Mutating an antibody Fv against a Chloroflexota carrier domain-containing protein

The target is a carrier domain-containing protein from Chloroflexota, possibly a single domain of it: MDYRESLRNYIQNDLLANQAGVNIGYDDDLLLSGLLNSLSVMRLVSHIQEYYRIEVPVEDVIIENFATVQALADYLKQRGI

The starting Fv, numbered sequentially along each chain, is: VH: DVQLKQSGPGLVQPSQSLSITCTVSGFSLTNYNIHWVRQSPGKGLEWLGVIRNNGIIYYNAAFISRLTISKDNSKSQVFFKMNSLQANDTGIYYCGRSNGGDEIEYWGQGTSVTVSS VL: DIQMTQTTSSLSASLGDRVTISCRASQDIKFSVNWYQQKPDGTVKLLIYYSDFLHSGVPSRFSGSGSGTDYSLTISNLEQEDIATYFCQQDRSFPPTFGGGTKLEIK

Predicted structure:
Amino acid sequence: MDYRESLRNYIQNDLLANQAGVNIGYDDDLLLSGLLNSLSVMRLVSHIQEYYRIEVPVEDVIIENFATVQALADYLKQRGI
Amino acid sequence: DVQLKQSGPGLVQPSQSLSITCTVSGFSLTNYNIHWVRQSPGKGLEWLGVIRNNGIIYYNAAFISRLTISKDNSKSQVFFKMNSLQANDTGIYYCGRSNGGDEIEYWGQGTSVTVSS
Amino acid sequence: DIQMTQTTSSLSASLGDRVTISCRASQDIKFSVNWYQQKPDGTVKLLIYYSDFLHSGVPSRFSGSGSGTDYSLTISNLEQEDIATYFCQQDRSFPPTFGGGTKLEIK
Repeated sequence: MDYRESLRNYIQNDLLANQAGVNIGYDDDLLLSGLLNSLSVMRLVSHIQEYYRIEVPVEDVIIENFATVQALADYLKQRGI
Repeated sequence: DVQLKQSGPGLVQPSQSLSITCTVSGFSLTNYNIHWVRQSPGKGLEWLGVIRNNGIIYYNAAFISRLTISKDNSKSQVFFKMNSLQANDTGIYYCGRSNGGDEIEYWGQGTSVTVSS
Repeated sequence: DIQMTQTTSSLSASLGDRVTISCRASQDIKFSVNWYQQKPDGTVKLLIYYSDFLHSGVPSRFSGSGSGTDYSLTISNLEQEDIATYFCQQDRSFPPTFGGGTKLEIK
């Protein structure tokens, strides 16, 4: 199961559903680009916790883990998912 | 049925240009990225560049001065042009498809290019 | 650029064997390694991506592993059709770069 494709689909089809023609690559910046705001990040954290059955500690909600789909996937792989 | 079919010359004279057309089927160029990779005896596999679904192009810095990639989404065609070929540009040139990452999921059949003196 | 090294350029094995092909990156690539199979006729296929994900249609006897700078492709229960050259590629850092390849032969 590829975390990158799963996360990309959630971000594109749920969090960015109001933006027509959005096609994000795994290395596209999600935060500094302005694609995701703080509310969207909180929803993304909730989705990850529900879908993957894990807790994401507040200290893990940082740019290094959330800036790109690739960074998120690296985080999940390091968590042993 | 994902397919990438390549056309282009097999024999090129020094200092001339190489043009290859990659014609795709089974998917839309507006949803996938197309990479170019070559294989040569001296340098093995080298990544040359990519044209993304949204039209943004990235080139390998070693080739950027003489390489042009473009596409026509409505014709399902990606165009590769490299200028000023020399003998060490001899090799097999591939186009290939990726999704959100850079892994090349499906490859064209390759275009064998010989630069003769 | 990140250099990818496959120190074994050629490998001989028997049918049914378990074969491991190694790839080392010049710096940490955080699982961003892909493995390709090139058949003698030049046909290239993706086998494994993001270190250990199996590409669609690839037999389950292929697997990937590793972390940091050291990665491996494993072929269990080797079959005649596995005669090919195997390349690793990193896509962590621009530009993507390939290993030199490991040619697998059946003895």

All structures here are computed, and every verdict on binding is a prediction drawn from a modelled interface rather than a measurement.

The first variant is heavy-chain N53H, compared with the starting design as the reference. Asn53 sits in CDR-H2 and only grazes Asn23 in a target loop. The modelled interaction stays about the same, so the mutation is not kept. The histidine does pack against Asn23, and light-chain Phe53 picks up the target's Tyr3, but heavy-chain Arg52 loses its salt bridge to the target's Asp28. The gains and the loss may simply cancel.

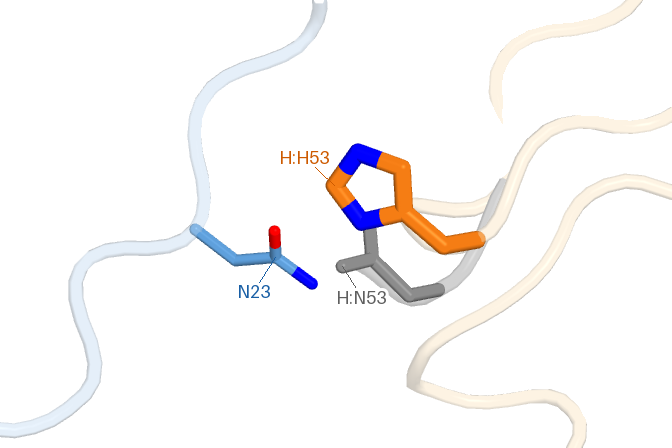
Heavy-chain N53H beside the target's Asn23, with the old side chain in gray, the new one in orange and target residues in blue. Dashes in these pictures mark polar contacts in a single prediction; the text counts only contacts that most of the models share.

Light-chain F53N changes a CDR-L2 phenylalanine that lies against Met1 and Asp2 at the target's N-terminus. It is predicted to be harmless but no real help, and the reference keeps Phe53. The asparagine gives up Met1, still packs on Asp2 and adds a hydrogen bond to the Asp2 backbone. A polar contact can apparently stand in for the aromatic ring here.

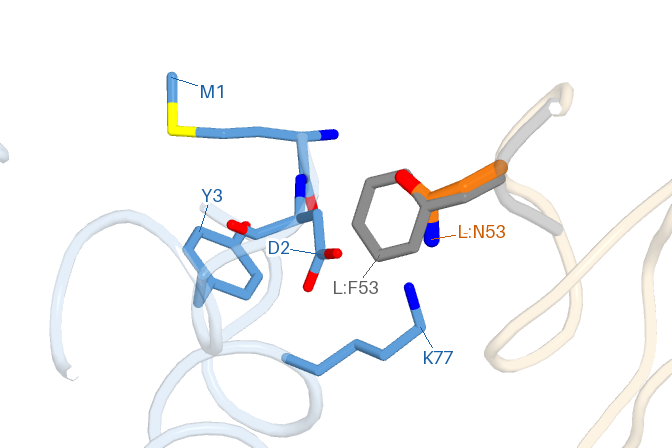
Light-chain F53N with the target's Met1, Asp2, Tyr3 and Lys77.

Light-chain F53K replaces the same ring over Met1 and Asp2 with a long, positive side chain. This is predicted to weaken binding, and it is dropped. The complex cannot be modelled with confidence, so there are no new contacts to read. Since asparagine is tolerated, losing the ring is unlikely to be the whole story. The lysine's length, or its charge near the target's Lys77, may be the trouble.

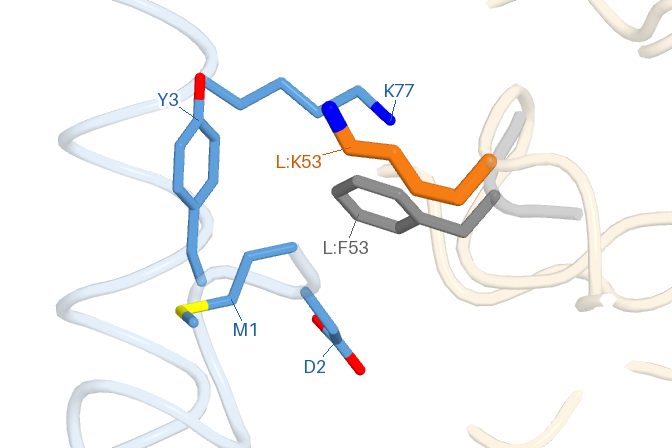
Light-chain F53K shown with target residues Met1, Asp2, Tyr3 and Lys77.

In CDR-H3, heavy-chain E103Q neutralizes a glutamate that forms a salt bridge with the target's Arg4 but also sits near the like-charged Asp2. The modelled interaction gets weaker, so Glu103 stays. No reliable binding geometry emerges for the variant. Glutamine has nearly the same shape as glutamate, which suggests that the attraction to Arg4 is worth more than the repulsion from Asp2 costs.

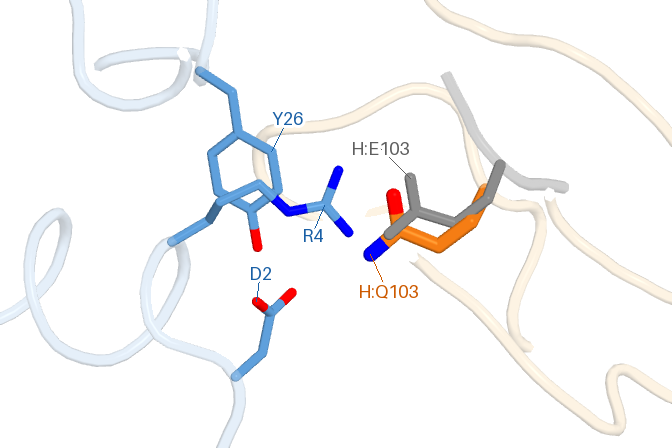
Heavy-chain E103Q with the target's Asp2, Arg4 and Tyr26.

Light-chain F31V shrinks a CDR-L1 residue that rests on Lys77, in the helix near the target's C-terminus. The mutation is predicted to be harmful and is set aside. The model cannot place this Fv confidently, so the reason is a guess. A lysine has a long hydrocarbon stem that a ring can lie along, and valine is probably too short to cover it.

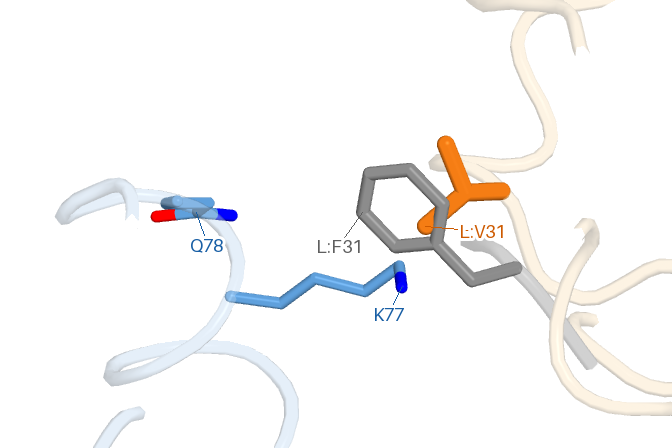
Light-chain F31V next to the target's Lys77 and Gln78.

Light-chain Y50R alters a CDR-L2 tyrosine that spans two target helices. Tyr50 packs against Arg4, Ala73 and Lys77, and it hydrogen-bonds to Asp74 and to the backbone of both Ala73 and Asp74. Arginine is predicted to weaken binding, leaving the reference as it is. Its placement is too uncertain to interpret. It could in principle pair with Asp74, but it likely forfeits the ring's fit while putting a positive charge between Arg4 and Lys77.

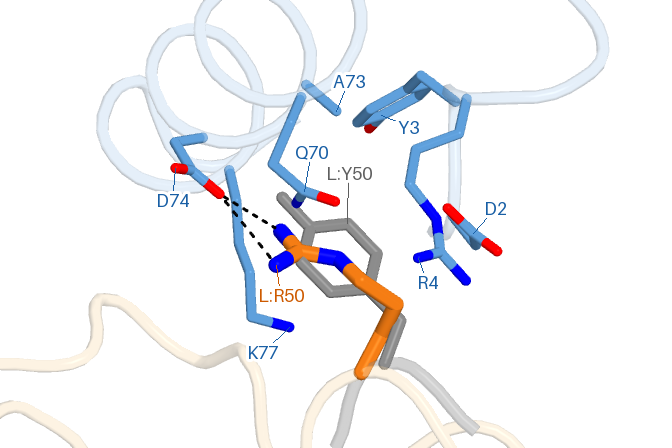
Light-chain Y50R among the target's Asp2, Tyr3, Arg4, Gln70, Ala73, Asp74 and Lys77.

Light-chain Y50I puts a branched hydrophobic residue in place of that tyrosine, with its packing on Arg4, Ala73 and Lys77 and its hydrogen bonds. Again the modelled interaction gets weaker, and Tyr50 is retained. This variant also lacks a trustworthy structure. With both a charged and a nonpolar replacement falling short, the site seems to favor tyrosine's combination of a flat ring and a hydroxyl.

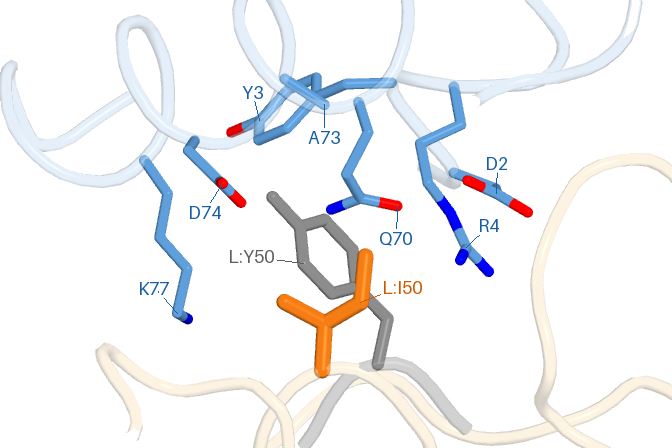
Light-chain Y50I and target residues Asp2, Tyr3, Arg4, Gln70, Ala73, Asp74 and Lys77.

Light-chain F31W enlarges the CDR-L1 ring whose only packing partner is the target's Lys77. It is predicted to strengthen binding, and this variant becomes the reference. Trp31 keeps Lys77 and also reaches Asp74 and Gln78 on the same helix, while light-chain Phe53 gains packing on the target's Tyr3. The broader indole probably helps by covering more of the helix face, which fits the poor prediction for valine.

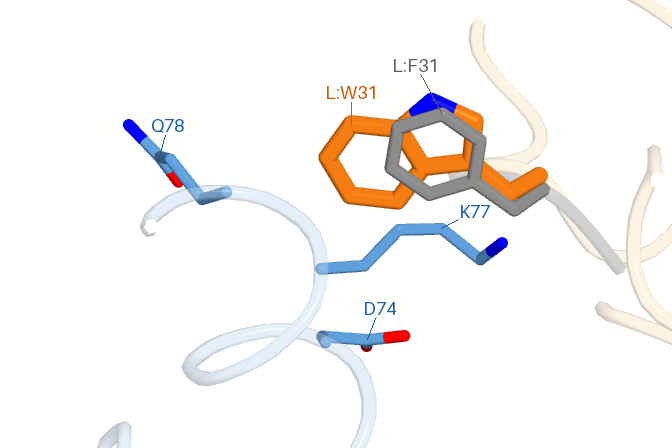
Light-chain F31W with the target's Asp74, Lys77 and Gln78.

Heavy-chain N99D adds a negative charge in CDR-H3, where Asn99 hydrogen-bonds to Glu5 and Arg8 on the target's N-terminal helix. The modelled interaction gets much stronger, so the mutation joins light-chain Trp31 in the reference. Asp99 forms a salt bridge with Arg8, and heavy-chain Asn31 in CDR-H1 gains a backbone hydrogen bond to the target's Asn23. The new carboxylate is also close to Glu5, which should be unfavorable. The likely reading is that pairing with Arg8, at almost no change in shape, easily outweighs that repulsion.

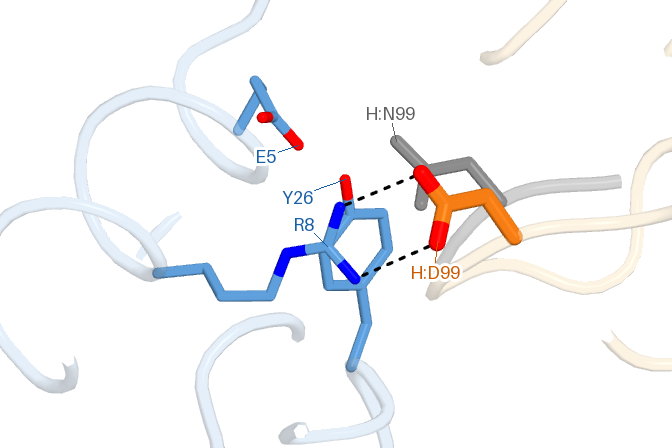
Heavy-chain N99D with the target's Glu5, Arg8 and Tyr26.

Heavy-chain D102N makes the opposite exchange further along CDR-H3, where Asp102 lies near the like-charged Asp27 in a target loop. This is predicted to be helpful, and it is carried into the reference. Asn102 makes only marginal contact with Asp27 and forms no new bond, so the benefit probably comes from removing repulsion. Unlike heavy-chain Asp99 and Glu103, this acid has no salt bridge to compensate for its negative neighbor.

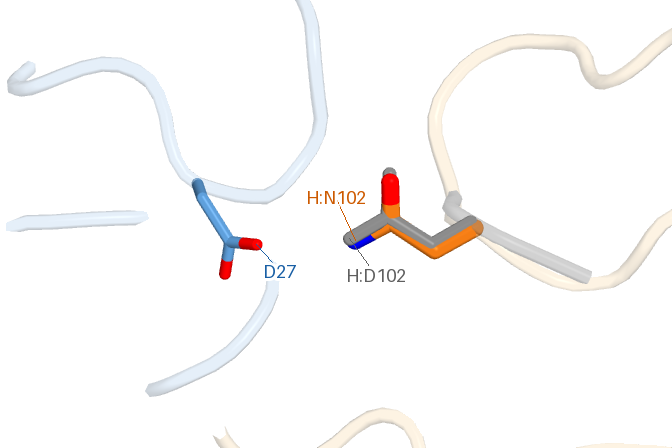
Heavy-chain D102N beside the target's Asp27.

Light-chain W31F restores the original phenylalanine, now with both heavy-chain mutations present, in place of the tryptophan covering the target's Asp74, Lys77 and Gln78. The reversion is predicted to weaken binding, so Trp31 stays. Phe31 packs on Lys77 alone, and a new backbone hydrogen bond between light-chain Tyr50 and Lys77 does not make up the difference. The larger ring appears to matter in this background too.

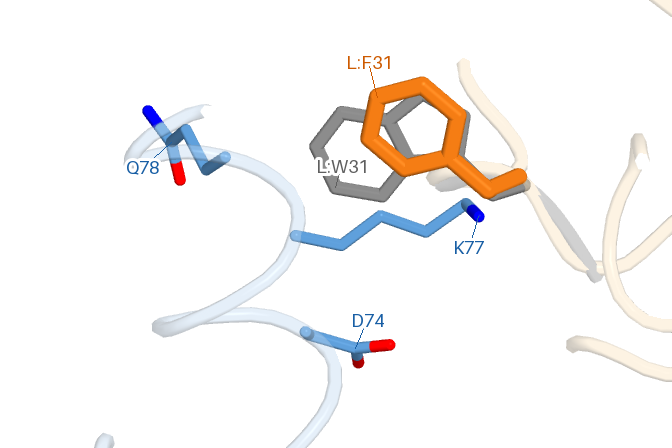
Light-chain W31F against the target's Asp74, Lys77 and Gln78.

Heavy-chain D99Y puts an aromatic ring where the aspartate pairs with the target's Arg8 and sits near Glu5. The change is predicted to be very harmful and is discarded. Tyr99 packs on both residues and even hydrogen-bonds to Arg8, but the salt bridge is gone, as is the backbone hydrogen bond between heavy-chain Asn31 and the target's Asn23. Both neutral residues seen here hydrogen-bond to Arg8 and both fall well short of aspartate, which points to charge as the deciding feature.

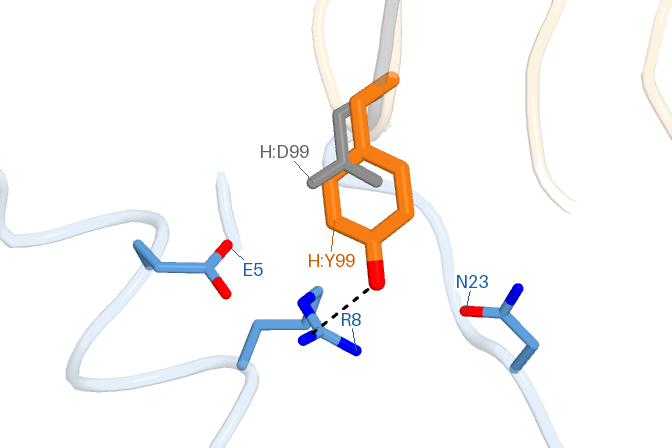
Heavy-chain D99Y with the target's Glu5, Arg8 and Asn23.

Light-chain W31E swaps the indole lying over Asp74, Lys77 and Gln78 for an acid. The modelled interaction gets far weaker, and the reference is unchanged. Glu31 does form a salt bridge with Lys77, but the broad packing disappears. Contacts shift elsewhere as well: heavy-chain Glu103 loses its bridge to the target's Arg4 and moves away from Asp2, and light-chain Tyr50 takes over from the framework residue Tyr49 in packing on Asp2. One exposed ion pair seems a poor substitute for a ring that may also help hold the Fv in position.

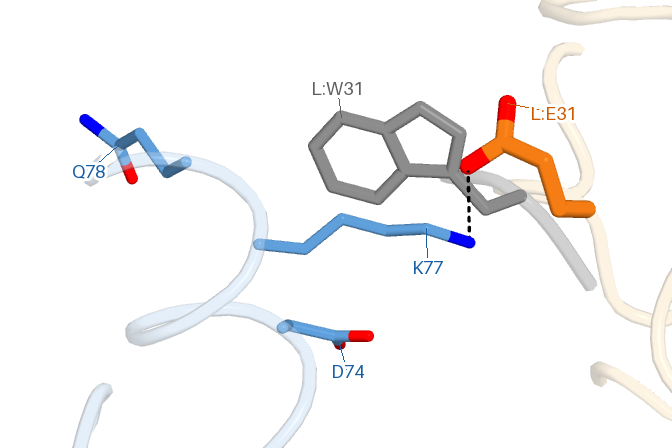
Light-chain W31E with target residues Asp74, Lys77 and Gln78.

Light-chain K30R exchanges one positive residue for another in CDR-L1, where Lys30 just brushes the target's Asp74. Predicted binding is essentially unchanged, so the lysine is kept. Arg30 hardly reaches Asp74 either, although light-chain Tyr50 gains a backbone hydrogen bond to Lys77. The position is probably too peripheral for such a conservative swap to count.

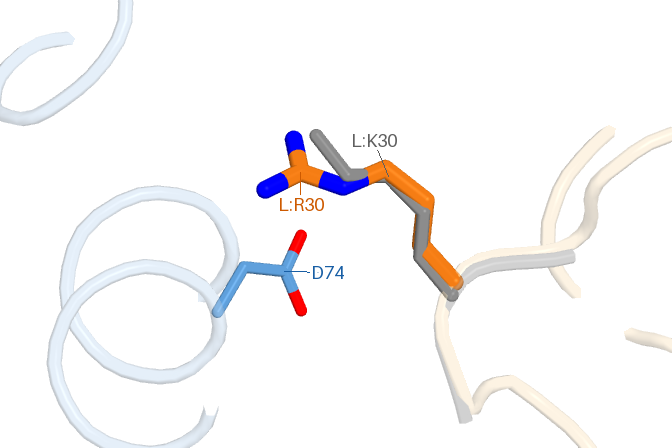
Light-chain K30R near the target's Asp74.

Light-chain D52Y replaces a CDR-L2 aspartate that forms a salt bridge with the target's Lys77. It is predicted to weaken binding severely and is not adopted. With no dependable model of the complex, the cause is uncertain. Tyrosine cannot supply the negative charge, and its bulk may crowd a lysine already flanked by light-chain Trp31 and Tyr50.

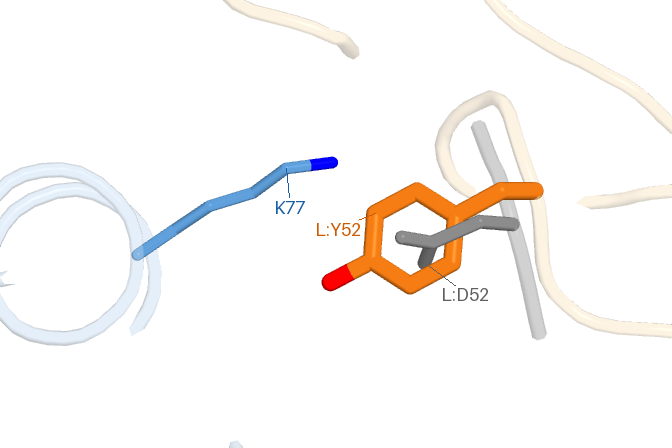
Light-chain D52Y beside the target's Lys77.

The best design overall carries light-chain F31W and heavy-chain N99D/D102N. It has a confidently modelled interface and is predicted to bind far more strongly than the start: VH: DVQLKQSGPGLVQPSQSLSITCTVSGFSLTNYNIHWVRQSPGKGLEWLGVIRNNGIIYYNAAFISRLTISKDNSKSQVFFKMNSLQANDTGIYYCGRSDGGNEIEYWGQGTSVTVSS VL: DIQMTQTTSSLSASLGDRVTISCRASQDIKWSVNWYQQKPDGTVKLLIYYSDFLHSGVPSRFSGSGSGTDYSLTISNLEQEDIATYFCQQDRSFPPTFGGGTKLEIK

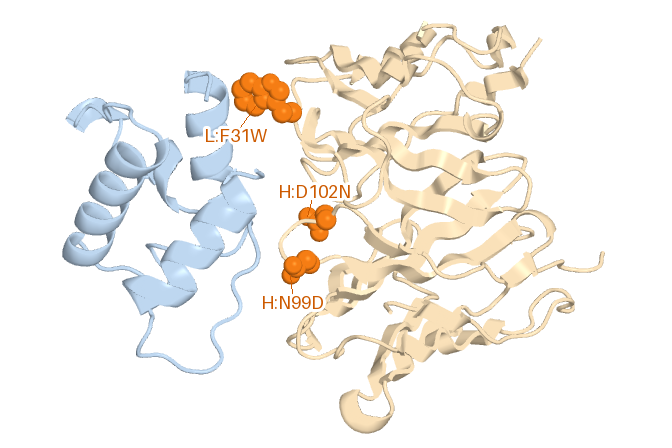
The whole final complex, with the target in pale blue, the binder in pale orange and side chains that differ from the start as orange spheres.

For this target, the predictions favor acids that each have a positive partner: heavy-chain Asp99 for Arg8, heavy-chain Glu103 for Arg4 and light-chain Asp52 for Lys77. Opposite the target's Asp27, neutral asparagine is preferred at heavy-chain position 102. They also favor aromatic cover on the helix running through Ala73 to Gln78, with tryptophan at light-chain position 31 and tyrosine at light-chain position 50. The final model also has salt bridges from heavy-chain Arg52 to Asp28 and light-chain Arg92 to Asp74, plus a backbone hydrogen bond from heavy-chain Gly100 to Tyr26, though none of these positions is mutated directly.

There is some predicted freedom at the edges, where heavy-chain position 53 accepts histidine, light-chain position 53 asparagine and light-chain position 30 arginine. The changes the predictions disfavor are replacing a paired acid with a neutral residue, leaving an unpaired acid near Asp27, putting a smaller or charged residue in place of either key ring, and placing lysine at light-chain position 53.